Designing a nanobody against a nucleoside-diphosphate-sugar pyrophosphorylase

The surface that this nanobody covered was a patch of helices and loops, with aromatic and aliphatic side chains lying among polar and charged ones. It belonged to a nucleoside-diphosphate-sugar pyrophosphorylase from Nitrososphaerota, of which the sequence below may be a single domain. All structures and binding effects here were predicted by computation, and none was measured.

Target: MEAVILAGGRGTRLRPITDYVPKPLVPVNNRPILEWQIGHLVRHDITKVVVCAGYMSEQITGFLEAADGLGADVQVSIEDEPLGTGGALRNAAKMLSGESFYVLNGDVITDMDLARLDKAETVAAIPLRTRFGVMSLDGSKVDEFREKGELSGVFMNAGVYRLSRGALDDMPERGDMERTVLPRYAKQGRLNNVRFDGALWHSIDSFKDLEECARAVAK

Starting nanobody: QVQLQESGGGTVQPGGSLKLSCSAAPEPGYRIFAMGWFRQAPGQEREFVAGILRYKGITYYADSVKGRFTISRDNAMNAVYLQMNSVKAEDTAVYYCAALALRKLSGTVELTFYWGQGTQVTVSS

Backbone model:
């Protein structure tokens, strides 16, 4: 079984650290985001990994060499220009040999049980989280006021997928799959979900996200 | 742990040159992955200047210093140098050596930032 990590982002909200290292190498509790992700894949017996990289890709290559691949056979698919998530997958397709594989957003740290994604064209779903206060309204009155939380019955894309080779063939040369292929597959009834309630899940985009993730993975 | 020692700071005239040095002393089990320089002017946030990887000696520069500063290394000494040419008043800052050190542990790999104490560079006529 193979996996792809979509790690092409520049990480501008993590400056000045990302002026020095690419986002996949930013540490959470001294362990790079990429190390957390590959460790999770290896625990699921996923030992062939393609990392899609652009910004400072030589650092990623150098790190993987120094770390002996983190217990996996890791290849780097280098993007000479921004391709988007769909373009990155299409560009990486030649490095993949299986009929289906896992795909992870490069900024996600999670303990999700990947075995639950047991068929292709599946996206992991978690309850929607908001950074803002949540209110229930009754006419002109506020019925309930709650600071930050998860919204029951509304789900967000967790950035963890199982996709087929056929889906790779449908990816644009440039563009995000979230704006092209995935909406189309959903309209066609071809996109499945698996819900993960209570799983550890963090999308690292800011120093606040780093702090929250660091606390969560410590206990 | 990795100890970092900077040297070479001082006063230089606009358009002049100055060379900063930094040596790293990693404890056993730590391997230097990258070294580089950051700087901080009074009232400003610390900003990246230049970095160099142990891997193939790949270098990176902030846009504000490209073409004027050159980073280099001495692998035998775990040392890094910043050659500052054509300096400007805006280059006045405390310059901090930084290192990323890698340590392999059972089942995990750590990357940790280490910082030097800083060395003052002042550009004045």
């Amino acid at each position: 079984m193979e996996a792809v990590i979509l790690a092409g982002g520049r990480g501008t909200r993590l400056r000045p650290i990302t002026d020095y290292v690419p986002k996949p190498l930013v540490p959470v509790n001294n362990r790079p985001i990429l190390e957390w992700q590959i460790g999770h894949l290896v625990r699921h017996d996923i030992t062939k990994v393609v990392v899609c990289a652009g910004y400072m890709s030589e650092q990623i290559t150098g790190f993987l060499e120094a770390a002996d691949g983190l217990g996996a056979d890791v290849q780097v698919s280098i993007e000479d220009e921004p391709l988007g998530t769909g373009g990155a997958l299409r560009n990486a397709a030649k490095m993949l040999s299986g009929e289906s594989f896992y795909v992870l957003n490069g900024d996600v740290i999670t303990d999700m049980d990947l075995a639950r994604l047991d068929k292709a064209e599946t996206v992991a779903a978690i309850p929607l989280r908001t950074r803002f206060g949540v209110m229930s309204l009754d006419g002109s009155k506020v019925d309930e006021f709650r600071e930050k939380g998860e919204l029951s019955g509304v789900f967000m894309n967790a950035g963890v997928y199982r996709l087929s080779r056929g889906a790779l063939d449908d990816m644009p040369e440039r563009g995000d799959m979230e704006r092209t292929v995935l909406p189309r597959y959903a309209k066609q009834g071809r996109l499945n979900n698996v819900r993960f309630d209570g799983a550890l899940w963090h999308s690292i985009d800011s120093f606040k996200d780093l702090e929250e993730c660091a606390r969560a993975v410590a206990k | 742990q990795v100890q970092l020692q900077e040297s070479g700071g001082g006063t230089v005239q606009p358009g002049g040159s100055l060379k900063l040095s930094c040596s790293a002393a990693p404890e056993p089990g730590y391997r230097i992955f990258a070294m580089g320089w950051f700087r901080q002017a009074p009232g400003q946030e610390r900003e990246f200047v230049a970095g160099i990887l142990r891997y193939k000696g790949i270098t990176y520069y902030a846009d504000s210093v490209k073409g004027r500063f050159t980073i280099s290394r001495d692998n035998a000494m775990n040392a890094v140098y910043l050659q500052m040419n054509s300096v400007k008043a805006e280059d006045t800052a405390v310059y901090y050596c930084a290192a990323l050190a890698l340590r392999k542990l059972s089942g995990t790999v750590e990357l940790t930032f280490y910082w030097g104490q800083g060395t003052q560079v002042t550009v004045s006529s």

Residues are numbered sequentially along each chain, not by an antibody scheme. Every substitution was in the binder, and each trial was built on and compared with the best design so far, called the reference.

1. T108I changed a CDR3 threonine that rested against target R31. The design ranked better and became the reference. The isoleucine lay against the same arginine, and probably suited the hydrocarbon stem of that side chain better than a polar threonine did. Contacts also shifted around target Y20 and V21, so the benefit may not have been purely local.

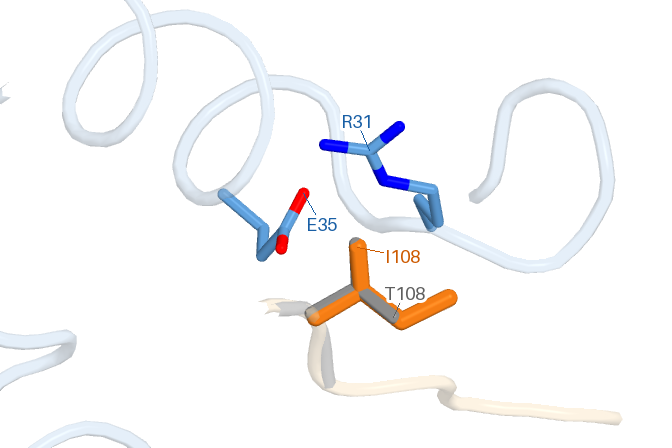
T108I beside target R31 and E35, with the old side chain gray, the new one orange and target residues blue. Here and below, any dashes link polar atoms that lie close in one sampled model; the text follows the consensus of the predictions, so the two can differ.

2. E110Y+T112I altered CDR3, where the glutamate lay against target N30 and the threonine only grazed it. Predicted affinity rose, and both substitutions were carried forward. The tyrosine covered target N30 and R31, the isoleucine settled onto N30, and binder A98 and L100 regained contact with target Y20. Fuller coverage of the target loop was a plausible reason, though neither substitution was tested alone.

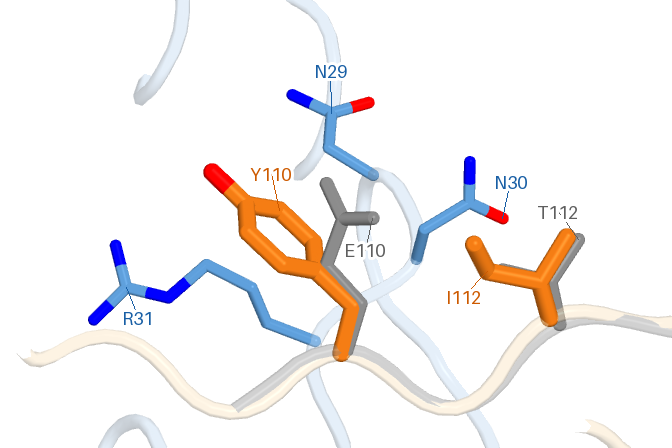
E110Y+T112I with target N29, N30 and R31.

3. A99S+L111V also fell in CDR3. The alanine brushed target Y20, while the leucine sat on target P32 and F63 and shared a backbone hydrogen bond with N30. Computed binding went down, and the reference stood. The serine had no lasting contact. The valine kept the leucine's partners, but binder F33 lost target L25 and G62. A shorter side chain may have loosened this hydrophobic cluster, although the serine could also have contributed.

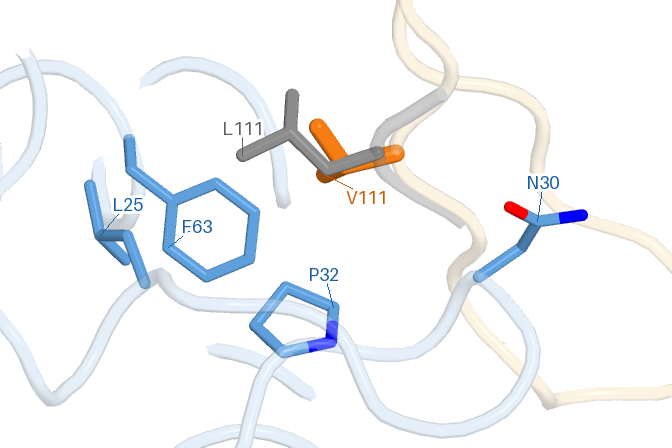
L111V among target L25, N30, P32 and F63.

4. G36W+V109N replaced a CDR1 glycine at the edge of target Y20 and a CDR3 valine that touched target F63, A67 and L70, its backbone hydrogen-bonded to E35. The design ranked about the same and was not kept. The tryptophan reached target Y20 and V21. The asparagine gave up L70 but added hydrogen bonds to target E35 and the backbone of D68. The cost of burying a polar amide may have offset the new contacts.

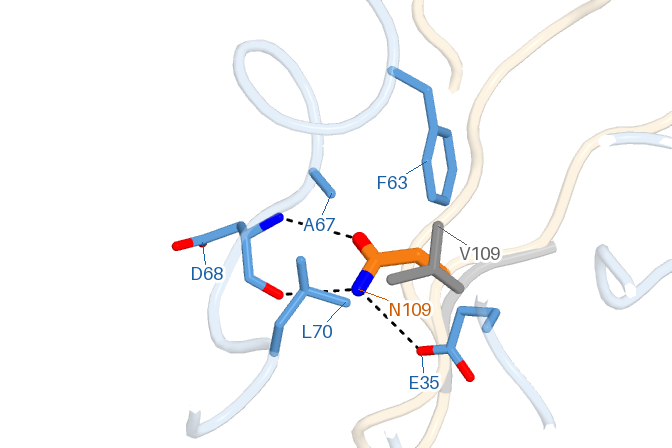
V109N with target E35, F63, A67, D68 and L70.

5. M35V+L53A shortened a CDR1 methionine that hardly reached target Y20 and a CDR2 leucine that leaned on target Q59. The pair was predicted to strengthen binding and entered the reference. Both new residues only skimmed those partners. Elsewhere, binder Y55 traded target E65 for E58, and binder K104 gained hydrogen bonds to the target backbone at A67 and D68. Less bulk perhaps let the loops settle differently, but the contacts did not reveal which substitution mattered.

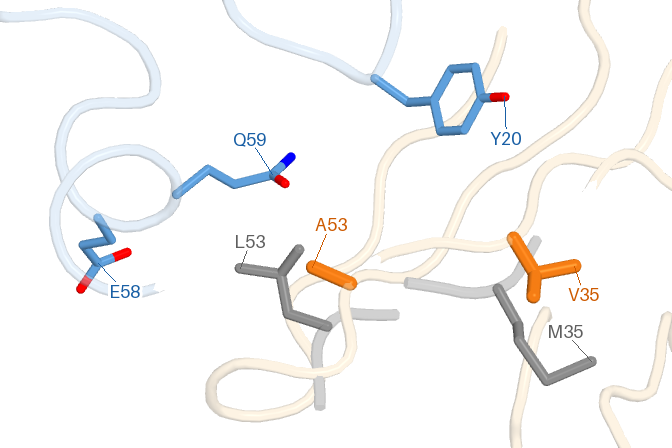
M35V+L53A with target Y20, E58 and Q59.

6. G36M+A98L enlarged small residues in CDR1 and CDR3, each in only glancing contact with target Y20. Predicted affinity fell sharply, and the pair was dropped. The methionine lay against Y20 while the leucine stayed marginal, and binder A34, F38 and F48 lost target Y20, P16 and D19, respectively. Because a design with tryptophan at position 36 had been tolerated, crowding by the leucine seemed the likelier cause.

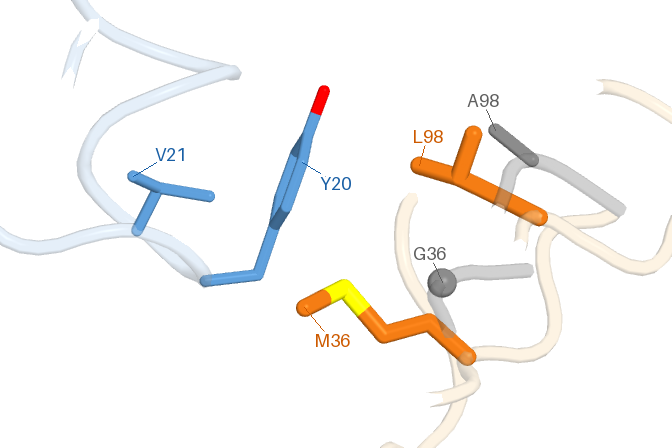
G36M+A98L near target Y20 and V21.

7. L111Y exchanged the CDR3 leucine that now nestled among target L25, P32 and F63, its backbone bonded to that of N30. This variant ranked far worse and was set aside. It could not be placed reliably on the target, so its contacts were unknown. A long, rigid ring ending in a hydroxyl probably fitted poorly into a hydrophobic site that accommodated leucine.

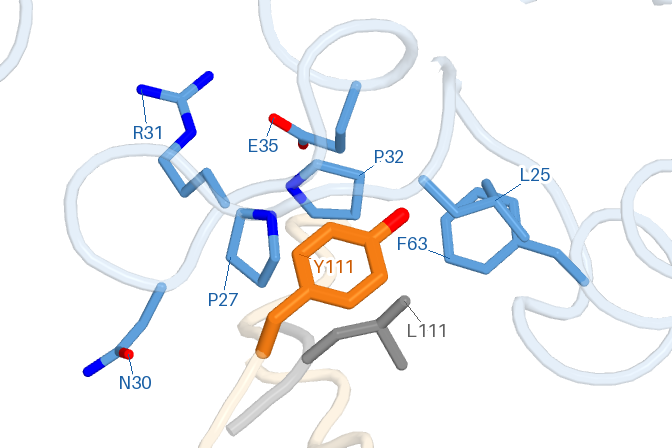
L111Y laid onto the earlier design's pose, with target L25, P27, N30, R31, P32, E35 and F63.

8. I58R+Y60Q changed CDR2, where the isoleucine touched target E58 and the tyrosine lay against target Y20 and M56 while hydrogen-bonding to Q59. Computed binding went down steeply, leaving the reference in place. The arginine formed a salt bridge with E58, and the glutamine kept Y20 and M56 but lost the bond to Q59. Removing the aromatic ring may have cost more than a surface salt bridge could repay, though the two effects were not separated.

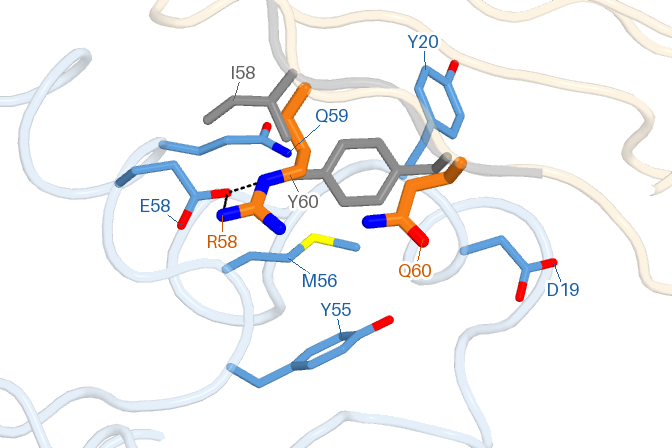
I58R+Y60Q with target D19, Y20, Y55, M56, E58 and Q59.

9. I58T replaced the same isoleucine, next to target E58, on its own. Predicted affinity was essentially unchanged, and the isoleucine stayed. The threonine kept the contact and added hydrogen bonds to target E58 and Q59. Such bonds often merely replace bonds to water, which could explain the even exchange.

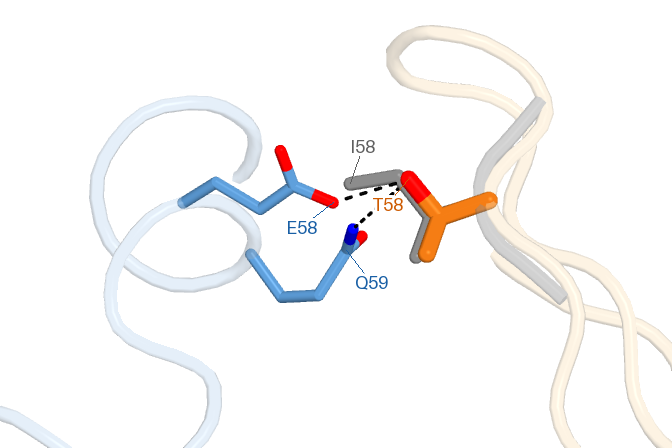
I58T beside target E58 and Q59.

10. G36A+G107L gave side chains to a CDR1 glycine that grazed target Y20 and a CDR3 glycine that grazed target E35. The design ranked about level with the reference, which was retained. The alanine now met Y20, and the leucine reached target G71. The added packing apparently offered little, or was balanced by the loss of glycine's backbone freedom.

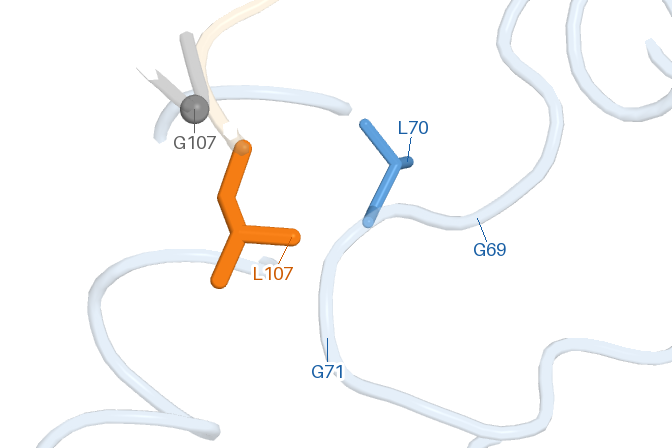
G107L near target G69, L70 and G71.

11. A98S added a hydroxyl to the CDR3 alanine at the fringe of target Y20. Computed binding held steady, and the substitution was not adopted. The serine touched Y20 just as lightly, with no contacts changed elsewhere. Being close to alanine in size, it presumably fitted the same space.

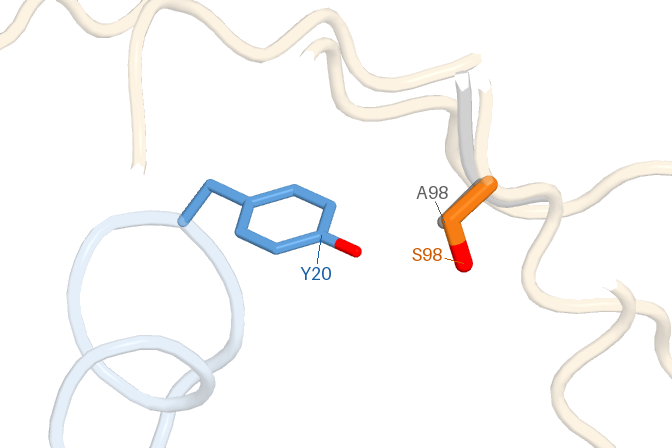
A98S next to target Y20.

12. A34V enlarged a CDR1 alanine that rested on target Y20. There was no appreciable change in predicted affinity, so the reference remained. The valine also rested on Y20, and binder Y60 gained packing against target Q59. The site seemed to have room for a branched side chain without rewarding it.

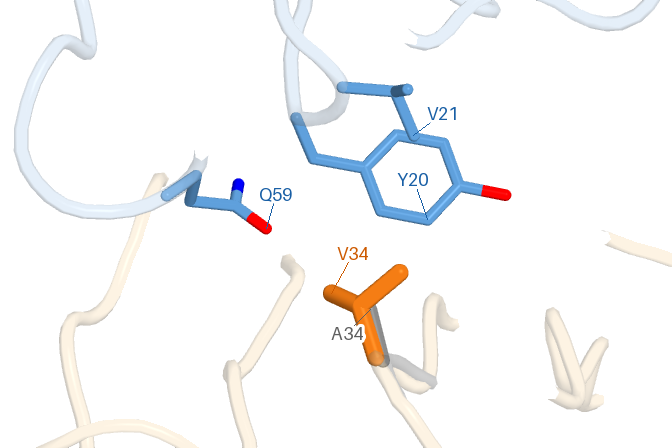
A34V with target Y20, V21 and Q59.

13. L100P put proline in place of a CDR3 leucine that touched target V21. The variant ranked about the same and was not carried forward. The proline lay against target Y20 instead. Binder L102 lost target A66, and binder K104 lost its hydrogen bonds to the backbone of target A67 and D68, suggesting that these contacts were dispensable or readily compensated.

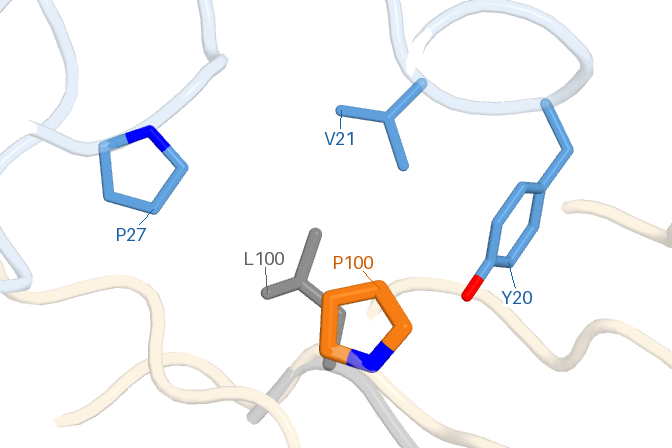
L100P with target Y20, V21 and P27.

14. V109N+L111V changed the CDR3 valine on target F63, A67 and L70 together with the leucine on target L25, P32 and F63. The pair was predicted to weaken binding greatly and was discarded. The asparagine again exchanged L70 for hydrogen bonds to target E35 and D68. The new valine touched target P27 and P32 and kept the backbone bond to N30, but lost L25 and F63; binder L102 also left F63. Thinner hydrophobic cover was the likely reason, consistent with the earlier decline involving L111V, although that substitution was never isolated.

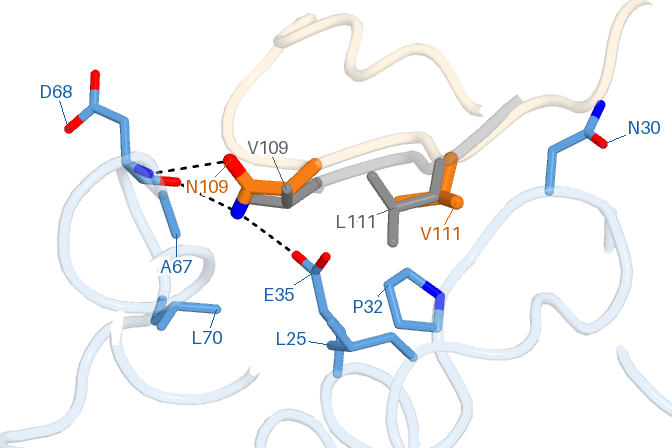
V109N+L111V with target L25, N30, P32, E35, A67, D68 and L70.

15. R31P+F33V altered CDR1, where the binder's own R31 hydrogen-bonded to the backbone of target A66 and its F33 lay against target L25 and F63. Predicted affinity was lower, and neither substitution was kept. Neither new residue held a stable contact with the target, and binder K104 rearranged its interactions. The missing ring, the lost hydrogen bond or proline's constraint on the loop could each have contributed.

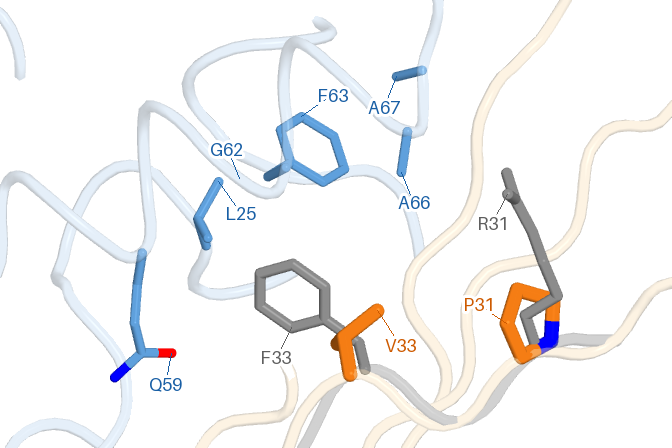
R31P+F33V with target L25, Q59, G62, F63, A66 and A67.

16. Y60I+L111N replaced the CDR2 tyrosine that engaged target Y20, M56 and Q59, and the CDR3 leucine among target L25, P32 and F63. The design ranked far worse than the reference, which stood. The nanobody adopted a different pose, with the isoleucine scarcely reaching Q59 and the asparagine finding no steady partner. Disturbing both packing sites at once probably left too little to hold the original arrangement.

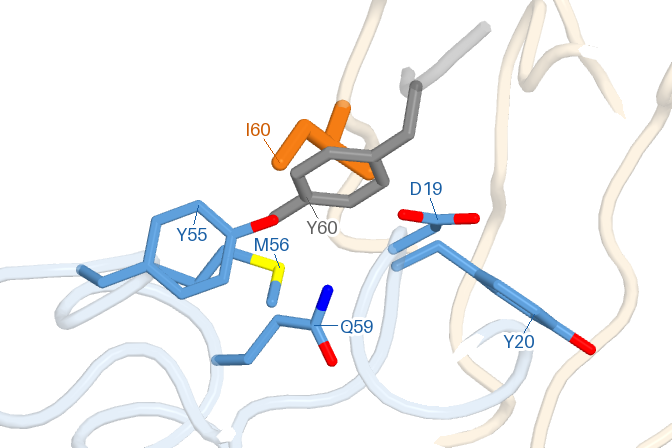
Y60I with target D19, Y20, Y55, M56 and Q59.

17. Y60V+A98I changed that same tyrosine, on target Y20, M56 and Q59, along with the CDR3 alanine bordering Y20. Predicted affinity fell a long way, and the pair was rejected. The valine touched target D19 and Y20 but neither M56 nor Q59, and the isoleucine made no persistent contact. Both loss of the tyrosine and bulk at position 98 had accompanied large declines before, so either could have been responsible.

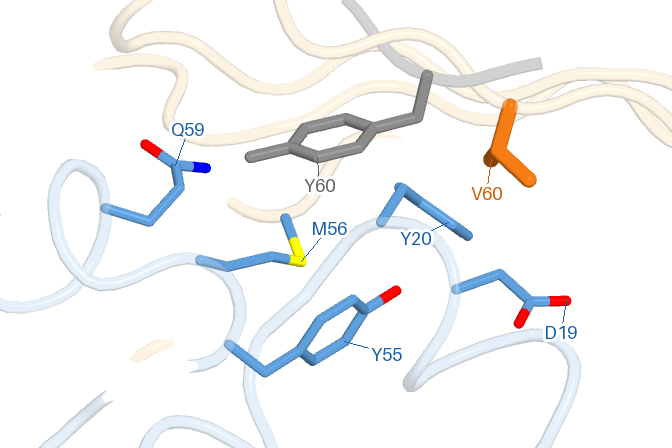
Y60V with target D19, Y20, Y55, M56 and Q59.

The best design overall was the reference established in trial 5, carrying M35V+L53A+T108I+E110Y+T112I. It ranked far better than the starting nanobody, and its interface was predicted with confidence.

Final nanobody: QVQLQESGGGTVQPGGSLKLSCSAAPEPGYRIFAVGWFRQAPGQEREFVAGIARYKGITYYADSVKGRFTISRDNAMNAVYLQMNSVKAEDTAVYYCAALALRKLSGIVYLIFYWGQGTQVTVSS

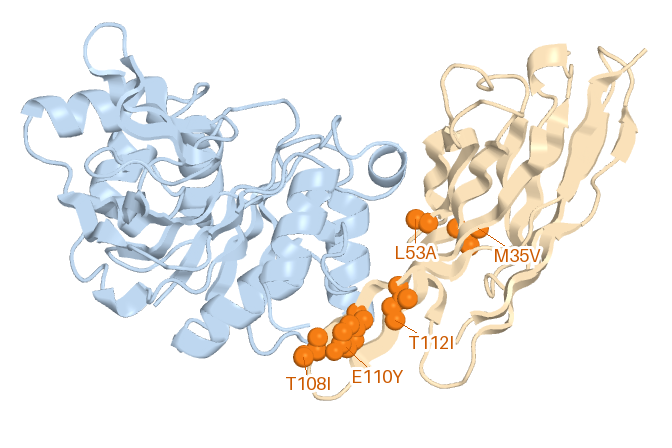
The whole final complex, with the target pale blue, the binder pale orange and side chains that differ from the start as orange spheres.

The predictions favored a binder that covered the target's hydrophobic patch at L25, P32 and F63, using leucine at binder position 111 supported by F33, L102 and V109. Every design with a shorter, polar or aromatic residue at 111 ranked worse, as did the one lacking binder R31 and F33. Along the target loop at N30 and R31, the preference was for larger nonpolar surfaces: isoleucine at binder position 108, and tyrosine at 110 together with isoleucine at 112.

Around target Y20, the modelled interface rested on the binder's framework residues F38 and F48 and on its Y60, whose ring and hydroxyl offered both packing and a hydrogen bond. The predictions favored keeping that tyrosine, keeping position 98 small, and pairing valine at 35 with alanine at 53, although this evidence came mostly from paired substitutions. Extra packing at binder positions 34, 36 and 107 and extra polar bonds at 58 and 109 brought no computed gain. The changes they argued against most strongly were replacing binder L111, giving up Y60, and putting a bulky side chain at position 98.